Q: The target is a Bacillota phage terminase small subunit of the P27 family.

Target sequence: MSENGKVTYKVPSWLDNMAKTEWKRVLPLIDHDTFSEVDLKALEAYCQAYAKWKRSETILMKKGYTFETPNGYVQQRPEVSIAKDAFASMQTIAKELGFTPASRIRMDKNRGEGNGRGDETDPEMEDMIVK

Starting minibinder: DDDEEEEEQRNLDKHIELLDEAEALLAKLSESEAPRFVRRMDQFTYAFLLSDSNRVRRRAIARFRRYIRRVAAAQ

Modelled complex:
């Protein structure tokens, strides 16, 4: 459970507060065997995407997904697109950093985990998982 | 700091309030004026949500509020 115990990665000062909060929440939870200094930019991008996603979803929760123009047409709020793009970015980066169960399973296979082909993983079943 | 966190929340609340004001004004605009006004609403939303700083968010709020007031006065 310990990360690389003597090294802490200071949250970048330029991140806004929502992004800093996610950084502080997630960093202690990351497996130190798979995370190093080269991954810091990816974590930064993840936290920025999280902040954009959360702010957009907060607005959408209060305002709804659409509004009506004077001619009676219904338009989608731009926050929908921003939230969708931010969430997609979050998912992509989360997979790269091992935040999802599927990505963690792949990382364990890459470490040469023992001969548990039928017990721990099924390579054919794993290939069916959408990446 | 604590002050910066509180400011982030205030700016988000102001953003939502301005969208409420803008939509109320939009309902009064003519069909010919509405598209330009919607483009400005979109511009404000992108400027606010894609910003990384409270300073930029404050400026976006101030500029859009001024615009809304200007349009309202012309009605």
């Amino acid at each position: 459970m310990s990360e690389n115990g003597k090294v802490t990665y200071k949250v970048p000062s330029w991140l806004d507060n929502m992004a800093k909060t996610e950084w502080k929440r997630v960093l202690p939870l990351i497996d130190h065997d798979t995370f190093s200094e080269v991954d810091l930019k990816a974590l930064e991008a993840y936290c920025q995407a999280y902040a954009k996603w959360k702010r957009s979803e907060t607005i959408l929760m209060k305002k709804g997904y659409t509004f009506e123009t004077p001619n009676g047409y219904v338009q989608q709020r731009p926050e929908v697109s921003i939230a969708k793009d931010a969430f997609a970015s979050m998912q992509t980066i989360a997979k790269e950093l091992g935040f999802t169960p599927a990505s963690r399973i792949r990382m364990d296979k890459n470490r040469g985990e023992g001969n548990g082909r039928g017990d721990e993983t099924d390579p054919e079943m794993e290939d069916m998982i959408v990446k | 700091d604590d002050d910066e966190e509180e400011e982030e929340q205030r700016n988000l609340d102001k953003h939502i309030e301005l969208l409420d004001e803008a939509e109320a004004l939009l309902a009064k605009l003519s069909e010919s004026e509405a598209p330009r006004f919607v483009r400005r609403m979109d511009q404000f939303t992108y400027a606010f949500l894609l910003s990384d700083s409270n300073r930029v968010r404050r400026r976006a709020i101030a500029r859009f509020r001024r615009y809304i007031r200007r349009v309202a006065a012309a009605q």

A: All the structures and binding effects discussed here come from computed predictions rather than measurements.

Q: If the binder carries D20W, does its predicted binding to the target get stronger?

A: No, it is predicted to weaken sharply. D20, in the binder's first helix, forms a salt bridge with target K63. Tryptophan replaces that negative charge with a bulky neutral ring, and the mutant cannot be placed reliably on the target. Either the lost charge pair or the added bulk could be responsible.

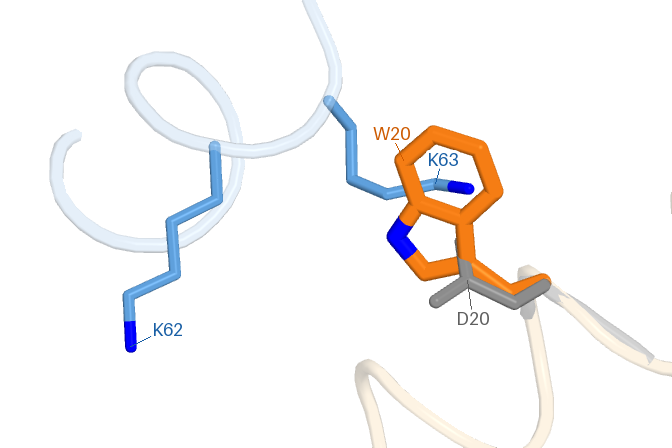
D20W is laid onto the starting pose near target K62 and K63, with the old side chain gray, the new one orange and target residues blue. These views use one predicted model apiece and draw its polar contacts as dashes; the discussion ignores those that don't recur across predictions.

Q: Is the L26Y/Y46W mutant expected to bind less or more avidly than the parent sequence, meaning the best design so far?

A: Far less avidly, by prediction. Binder L26 rests against target F67 and P70, while Y46, in the binder's second helix, meets target P78 and I82. With both enlarged, no dependable binding arrangement emerges. These nonpolar patches may lack room for larger rings, though neither substitution can be blamed individually.

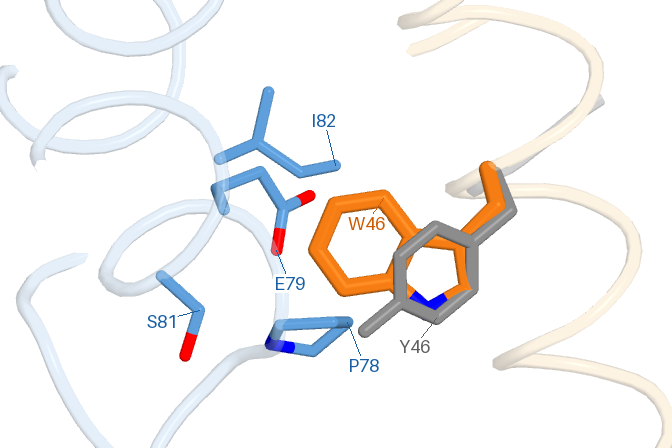
Y46W is overlaid on the parent's pose beside target P78, E79, S81 and I82.

Q: In which direction does L12I/Y46F push modelled binding?

A: Downward. In the parent sequence, L12 lies against target T58 and I59. Isoleucine moves the side chain's branch next to the backbone, and phenylalanine removes the hydroxyl from binder Y46. Both changes look conservative, yet together they leave the binder's placement uncertain.

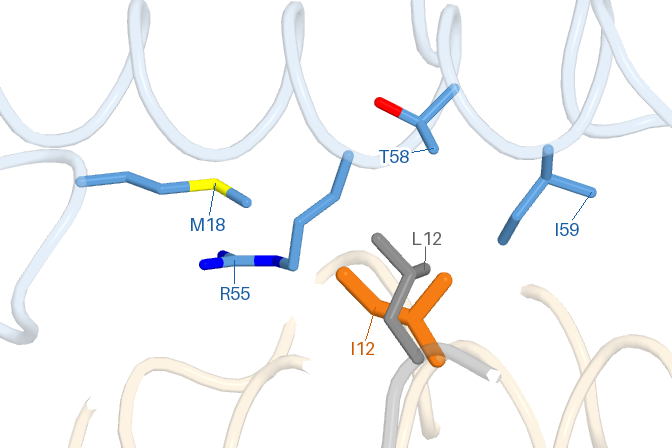
L12I is shown with target M18, R55, T58 and I59.

Q: Is the target predicted to be bound less tightly after A27L/D42H?

A: No, much more tightly in the model. Binder A27 has no consistent partner, whereas leucine reaches target E68 and T69 on a strand. Binder D42 only grazes target P78, whereas histidine settles against it. Both new side chains plausibly fill unused space at the interface, but their shares of the gain cannot be separated. This mutant becomes the parent sequence.

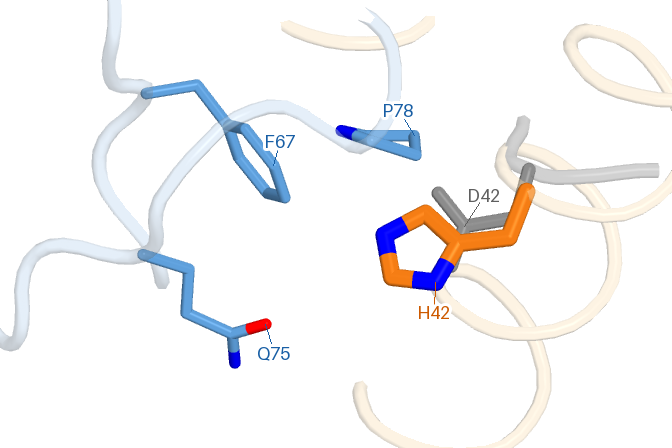
D42H is shown with target F67, Q75 and P78.

Q: If this new parent carries D13Q/Y46F, does predicted binding get stronger?

A: No, it is expected to weaken greatly. Binder D13 pairs with the positive charge of target K62, and neutral glutamine cannot keep that salt bridge. Binder Y46 also loses its hydroxyl beside target P78 and I82, and the mutant has no trustworthy docking position. Y46F again comes with a second change, so its own effect is unknown.

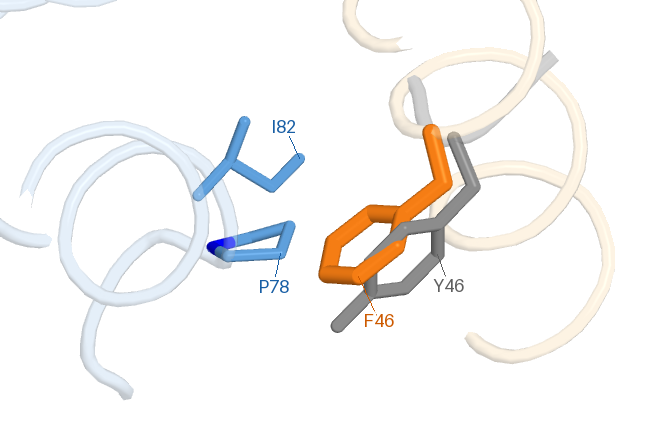
Y46F is laid onto the parent's pose next to target P78 and I82.

Q: Does the E8V mutant bind less or more avidly than the parent sequence in the model?

A: Much less avidly, as modelled. Binder E8 touches target D16 and N17, hydrogen-bonds to the backbone of target N17 and M18, and forms a salt bridge with target R55. Valine removes the like-charge encounter with D16 but holds no lasting contact. New backbone hydrogen bonds from binder L49 and S51 to target R55 apparently do not make up for the missing carboxylate.

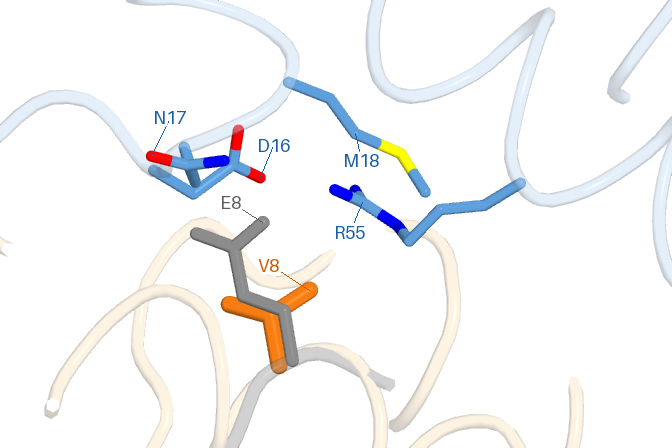
E8V appears with target D16, N17, M18 and R55.

Q: Which way does L50F push predicted binding?

A: Steeply downward. L50, in the binder's second helix, leans on target I82. Phenylalanine is also hydrophobic, but with it the modelled complex becomes unreliable. A broad, rigid ring may not fit where leucine does.

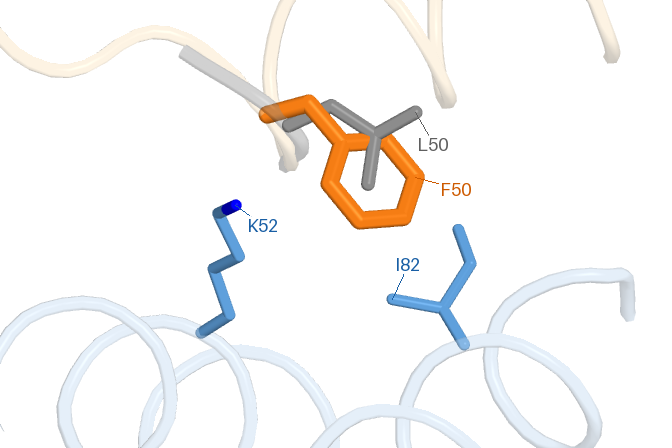
L50F is overlaid on the parent's pose near target K52 and I82.

Q: Should we expect the target to be bound less tightly after E31F?

A: Yes, less tightly, by prediction. Binder E31 sits in a loop and touches target N71. Phenylalanine keeps that contact and adds target P70. Elsewhere, binder L50 and S51 gain contacts with target K52 and R55, respectively, while binder H15 loses target I59 and binder D52 loses target Q48. That wider rearrangement may outweigh the local gain.

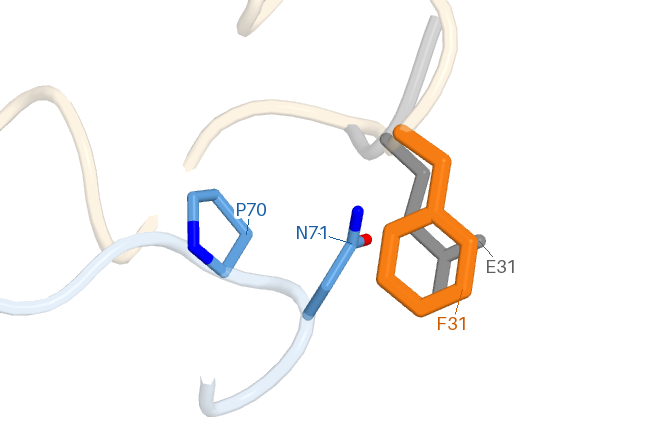
E31F is shown beside target P70 and N71.

Q: If the binder carries D20W/Y46L, is stronger binding predicted?

A: No, the prediction is far weaker binding. The binder gives up its salt bridge to target K63 and the aromatic ring facing target P78 and I82, and no convincing placement remains. D20W is damaging on its own in the starting design, so this says little about leucine at position 46.

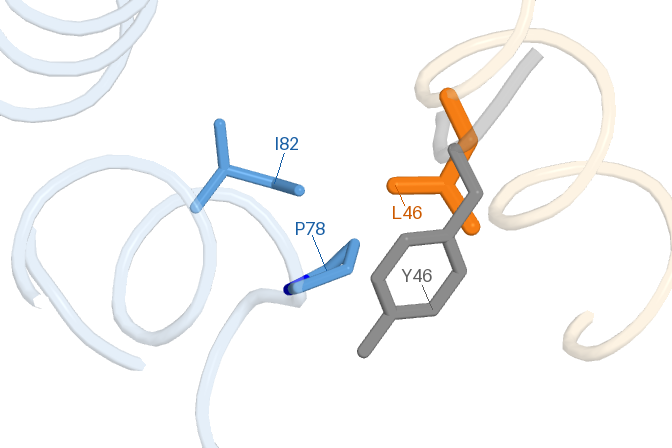
Y46L appears with target P78 and I82.

Q: Is the E31Y mutant predicted to bind less or more avidly than the parent sequence?

A: About equally avidly, in the model. Like phenylalanine, tyrosine at this binder position touches target P70 as well as N71, but here the other contacts stay unchanged. Its hydroxyl may suit the loop's surroundings better than a bare ring does. Reaching the proline brings no evident benefit, and the parent sequence keeps E31.

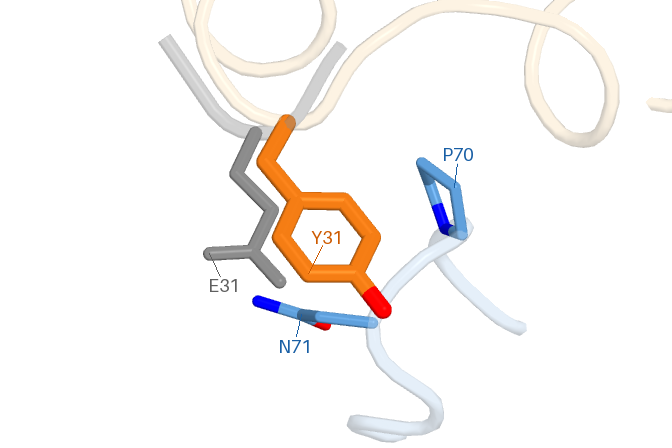
E31Y is drawn alongside target P70 and N71.

Q: In which direction does L19D/L49S move computed binding?

A: Far downward. Binder L19 lies against target K63, and binder L49 nestles among target R55, S56, I59, E79 and I82. With two small polar replacements, the binder's position becomes doubtful. Serine probably cannot fill that broad site, although the aspartate may contribute to the loss too.

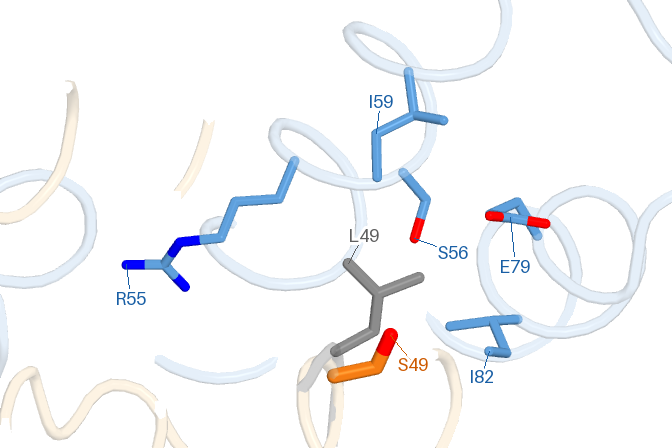
L49S is laid onto the parent's pose among target R55, S56, I59, E79 and I82.

Q: Is the target bound less tightly in the model after L19A?

A: Yes, predicted binding is much looser. The binder's leucine contacts target K63, but the alanine meets target M61 and K62, with the binder sitting differently. This suggests that leucine's bulk helps set how the first helix lies on the target.

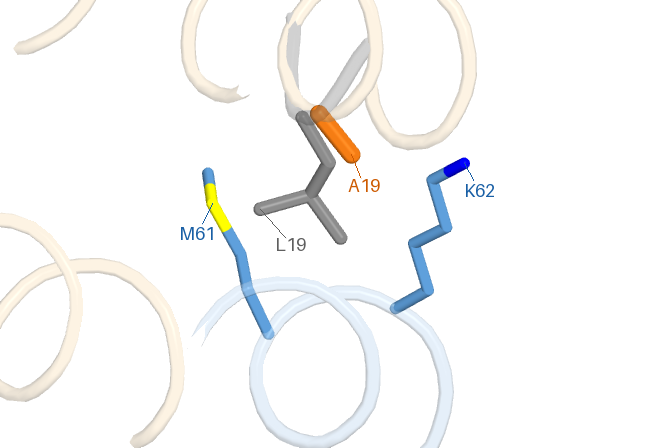
L19A is shown near target M61 and K62, with the old binder laid onto the new pose.

Q: If the binder carries E8D, does its predicted binding get stronger?

A: Yes, it is predicted to get stronger. Aspartate keeps the hydrogen bonds to the backbone of target N17 and M18 and the salt bridge with target R55. One carbon shorter, it no longer presses against target D16, though the two negative charges remain close. Taken with the valine result, this suggests that the site favors a carboxylate, preferably a compact one. E8D joins the parent sequence.

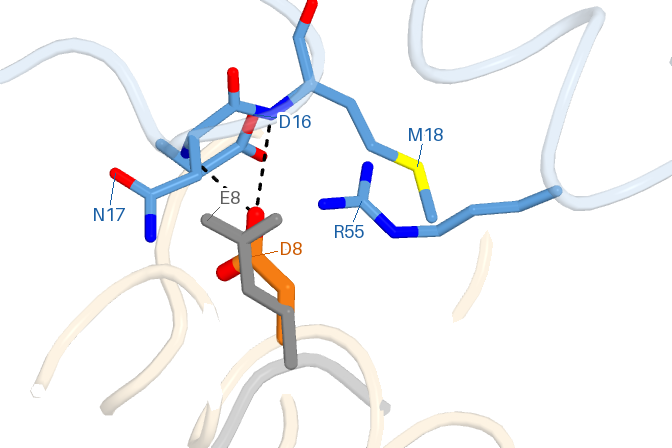
E8D appears with target D16, N17, M18 and R55.

Q: Is the E5N/D52L mutant expected to bind less or more avidly than this updated parent?

A: Far less avidly, according to the prediction. Binder E5 only brushes target N17, and binder D52, in a loop, rests against target Q48. Replacing both acids leaves no well-defined complex. Those modest contacts do not explain so large a drop.

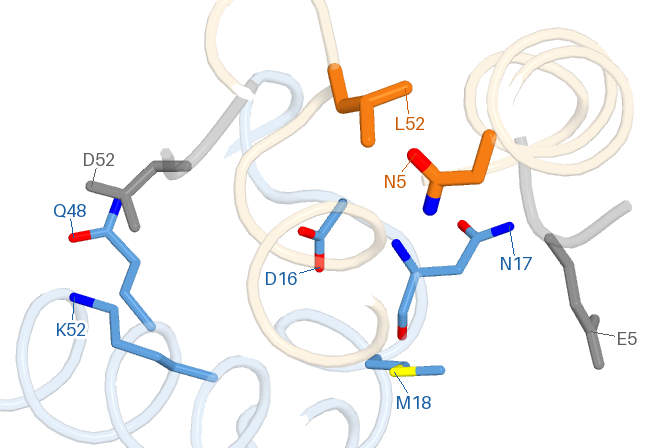
E5N/D52L is overlaid on the parent's pose with target D16, N17, M18, Q48 and K52.

Q: Which way does M41Y push modelled binding?

A: Sharply downward. M41, in the binder's second helix, makes only glancing contact with target F67, yet the tyrosine mutant cannot be positioned with any certainty. Crowding by a stiffer side chain is possible, but the contacts do not establish a cause.

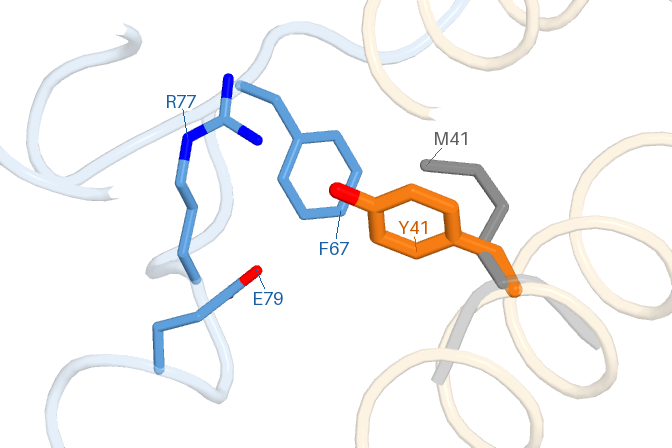
M41Y is laid onto the parent's pose near target F67, R77 and E79.

Q: Is the target predicted to be held less tightly after L19E/E23D?

A: Yes, much less tightly in the model. Binder E23 forms salt bridges with target K63 and R77 and lies against target F67, while binder L19 also touches K63. The mutant lacks a reliable fit. Aspartate may be too short to span both positive partners, and glutamate may substitute poorly for leucine's nonpolar surface, but the two effects are entangled.

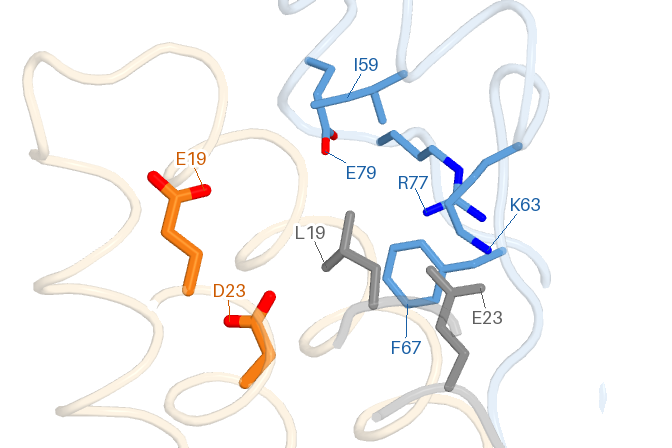
L19E/E23D is overlaid on the parent's pose with target I59, K63, F67, R77 and E79.

Q: If the binder carries R57Y, does computed binding strengthen?

A: No, it is computed to weaken greatly. R57, in the binder's third helix, forms a salt bridge with target D16 despite lying near positive target R55. Tyrosine touches and hydrogen-bonds to both, but carries no charge. Binder E4 also loses its salt bridge with target K20, and binder D8 rearranges, gaining other contacts but giving up its hydrogen bond to the backbone of target N17. The charged network seems to matter more than the added contacts.

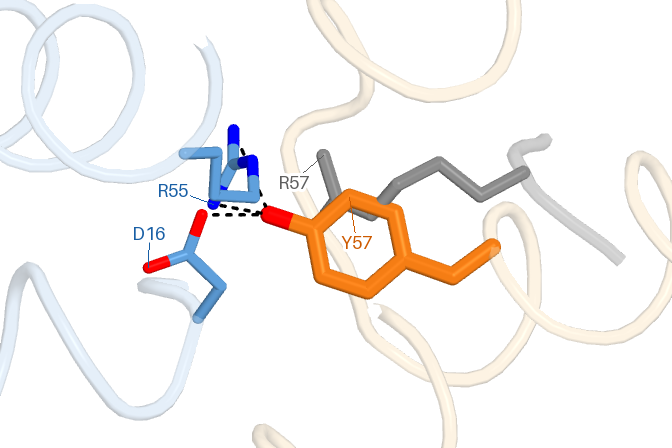
R57Y is shown with target D16 and R55.

Q: Is the H42F mutant predicted to bind less or more avidly than the parent sequence?

A: Much less avidly, as modelled. Binder H42 now sits against target F67 and P78. Phenylalanine might seem a natural partner for both, yet it yields no credible bound arrangement. Histidine's smaller size or its polar nitrogens may be important here.

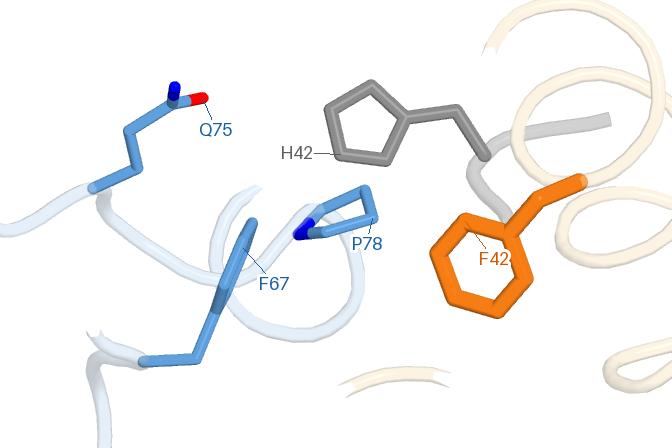
H42F is laid onto the parent's pose beside target F67, Q75 and P78.

Q: Which design comes out best overall?

A: The one carrying E8D/A27L/D42H. It is predicted to bind far better than the starting design, and its interface is modelled with confidence.

Final sequence: DDDEEEEDQRNLDKHIELLDEAEALLLKLSESEAPRFVRRMHQFTYAFLLSDSNRVRRRAIARFRRYIRRVAAAQ

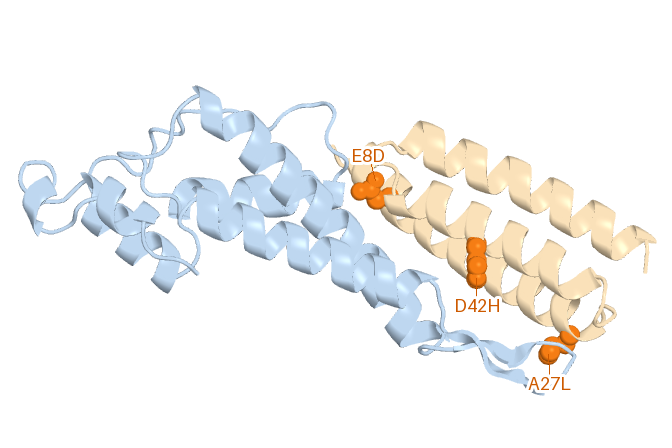
The whole final complex shows the target in pale blue and the binder in pale orange, with the E8D/A27L/D42H side chains as orange spheres.

Q: What does this target want from a binder?

A: The predictions favor a nonpolar face built from two helices. Binder L12, I16, L19 and L49 cover the target helix around I59, while binder Y46 and L50 meet target I82. Binder L26 and V38 lie against target F67. Leucine at binder position 27 and histidine at 42, favored as a pair, extend the contact along the target's strand and onto its P78.

Around that face, they favor matched charges: a short acid at binder position 8 for target R55 and the backbone of N17 and M18, acids at 20 and 23 for target K63, with glutamate at 23 also reaching target R77, and arginine at 57 for target D16.

They argue against removing those charges, shrinking binder L19, or introducing tyrosine at 41 or phenylalanine at 42 or 50. An aromatic ring at binder position 31 touches more of the target without improving predicted binding, so extra contact alone is a poor guide.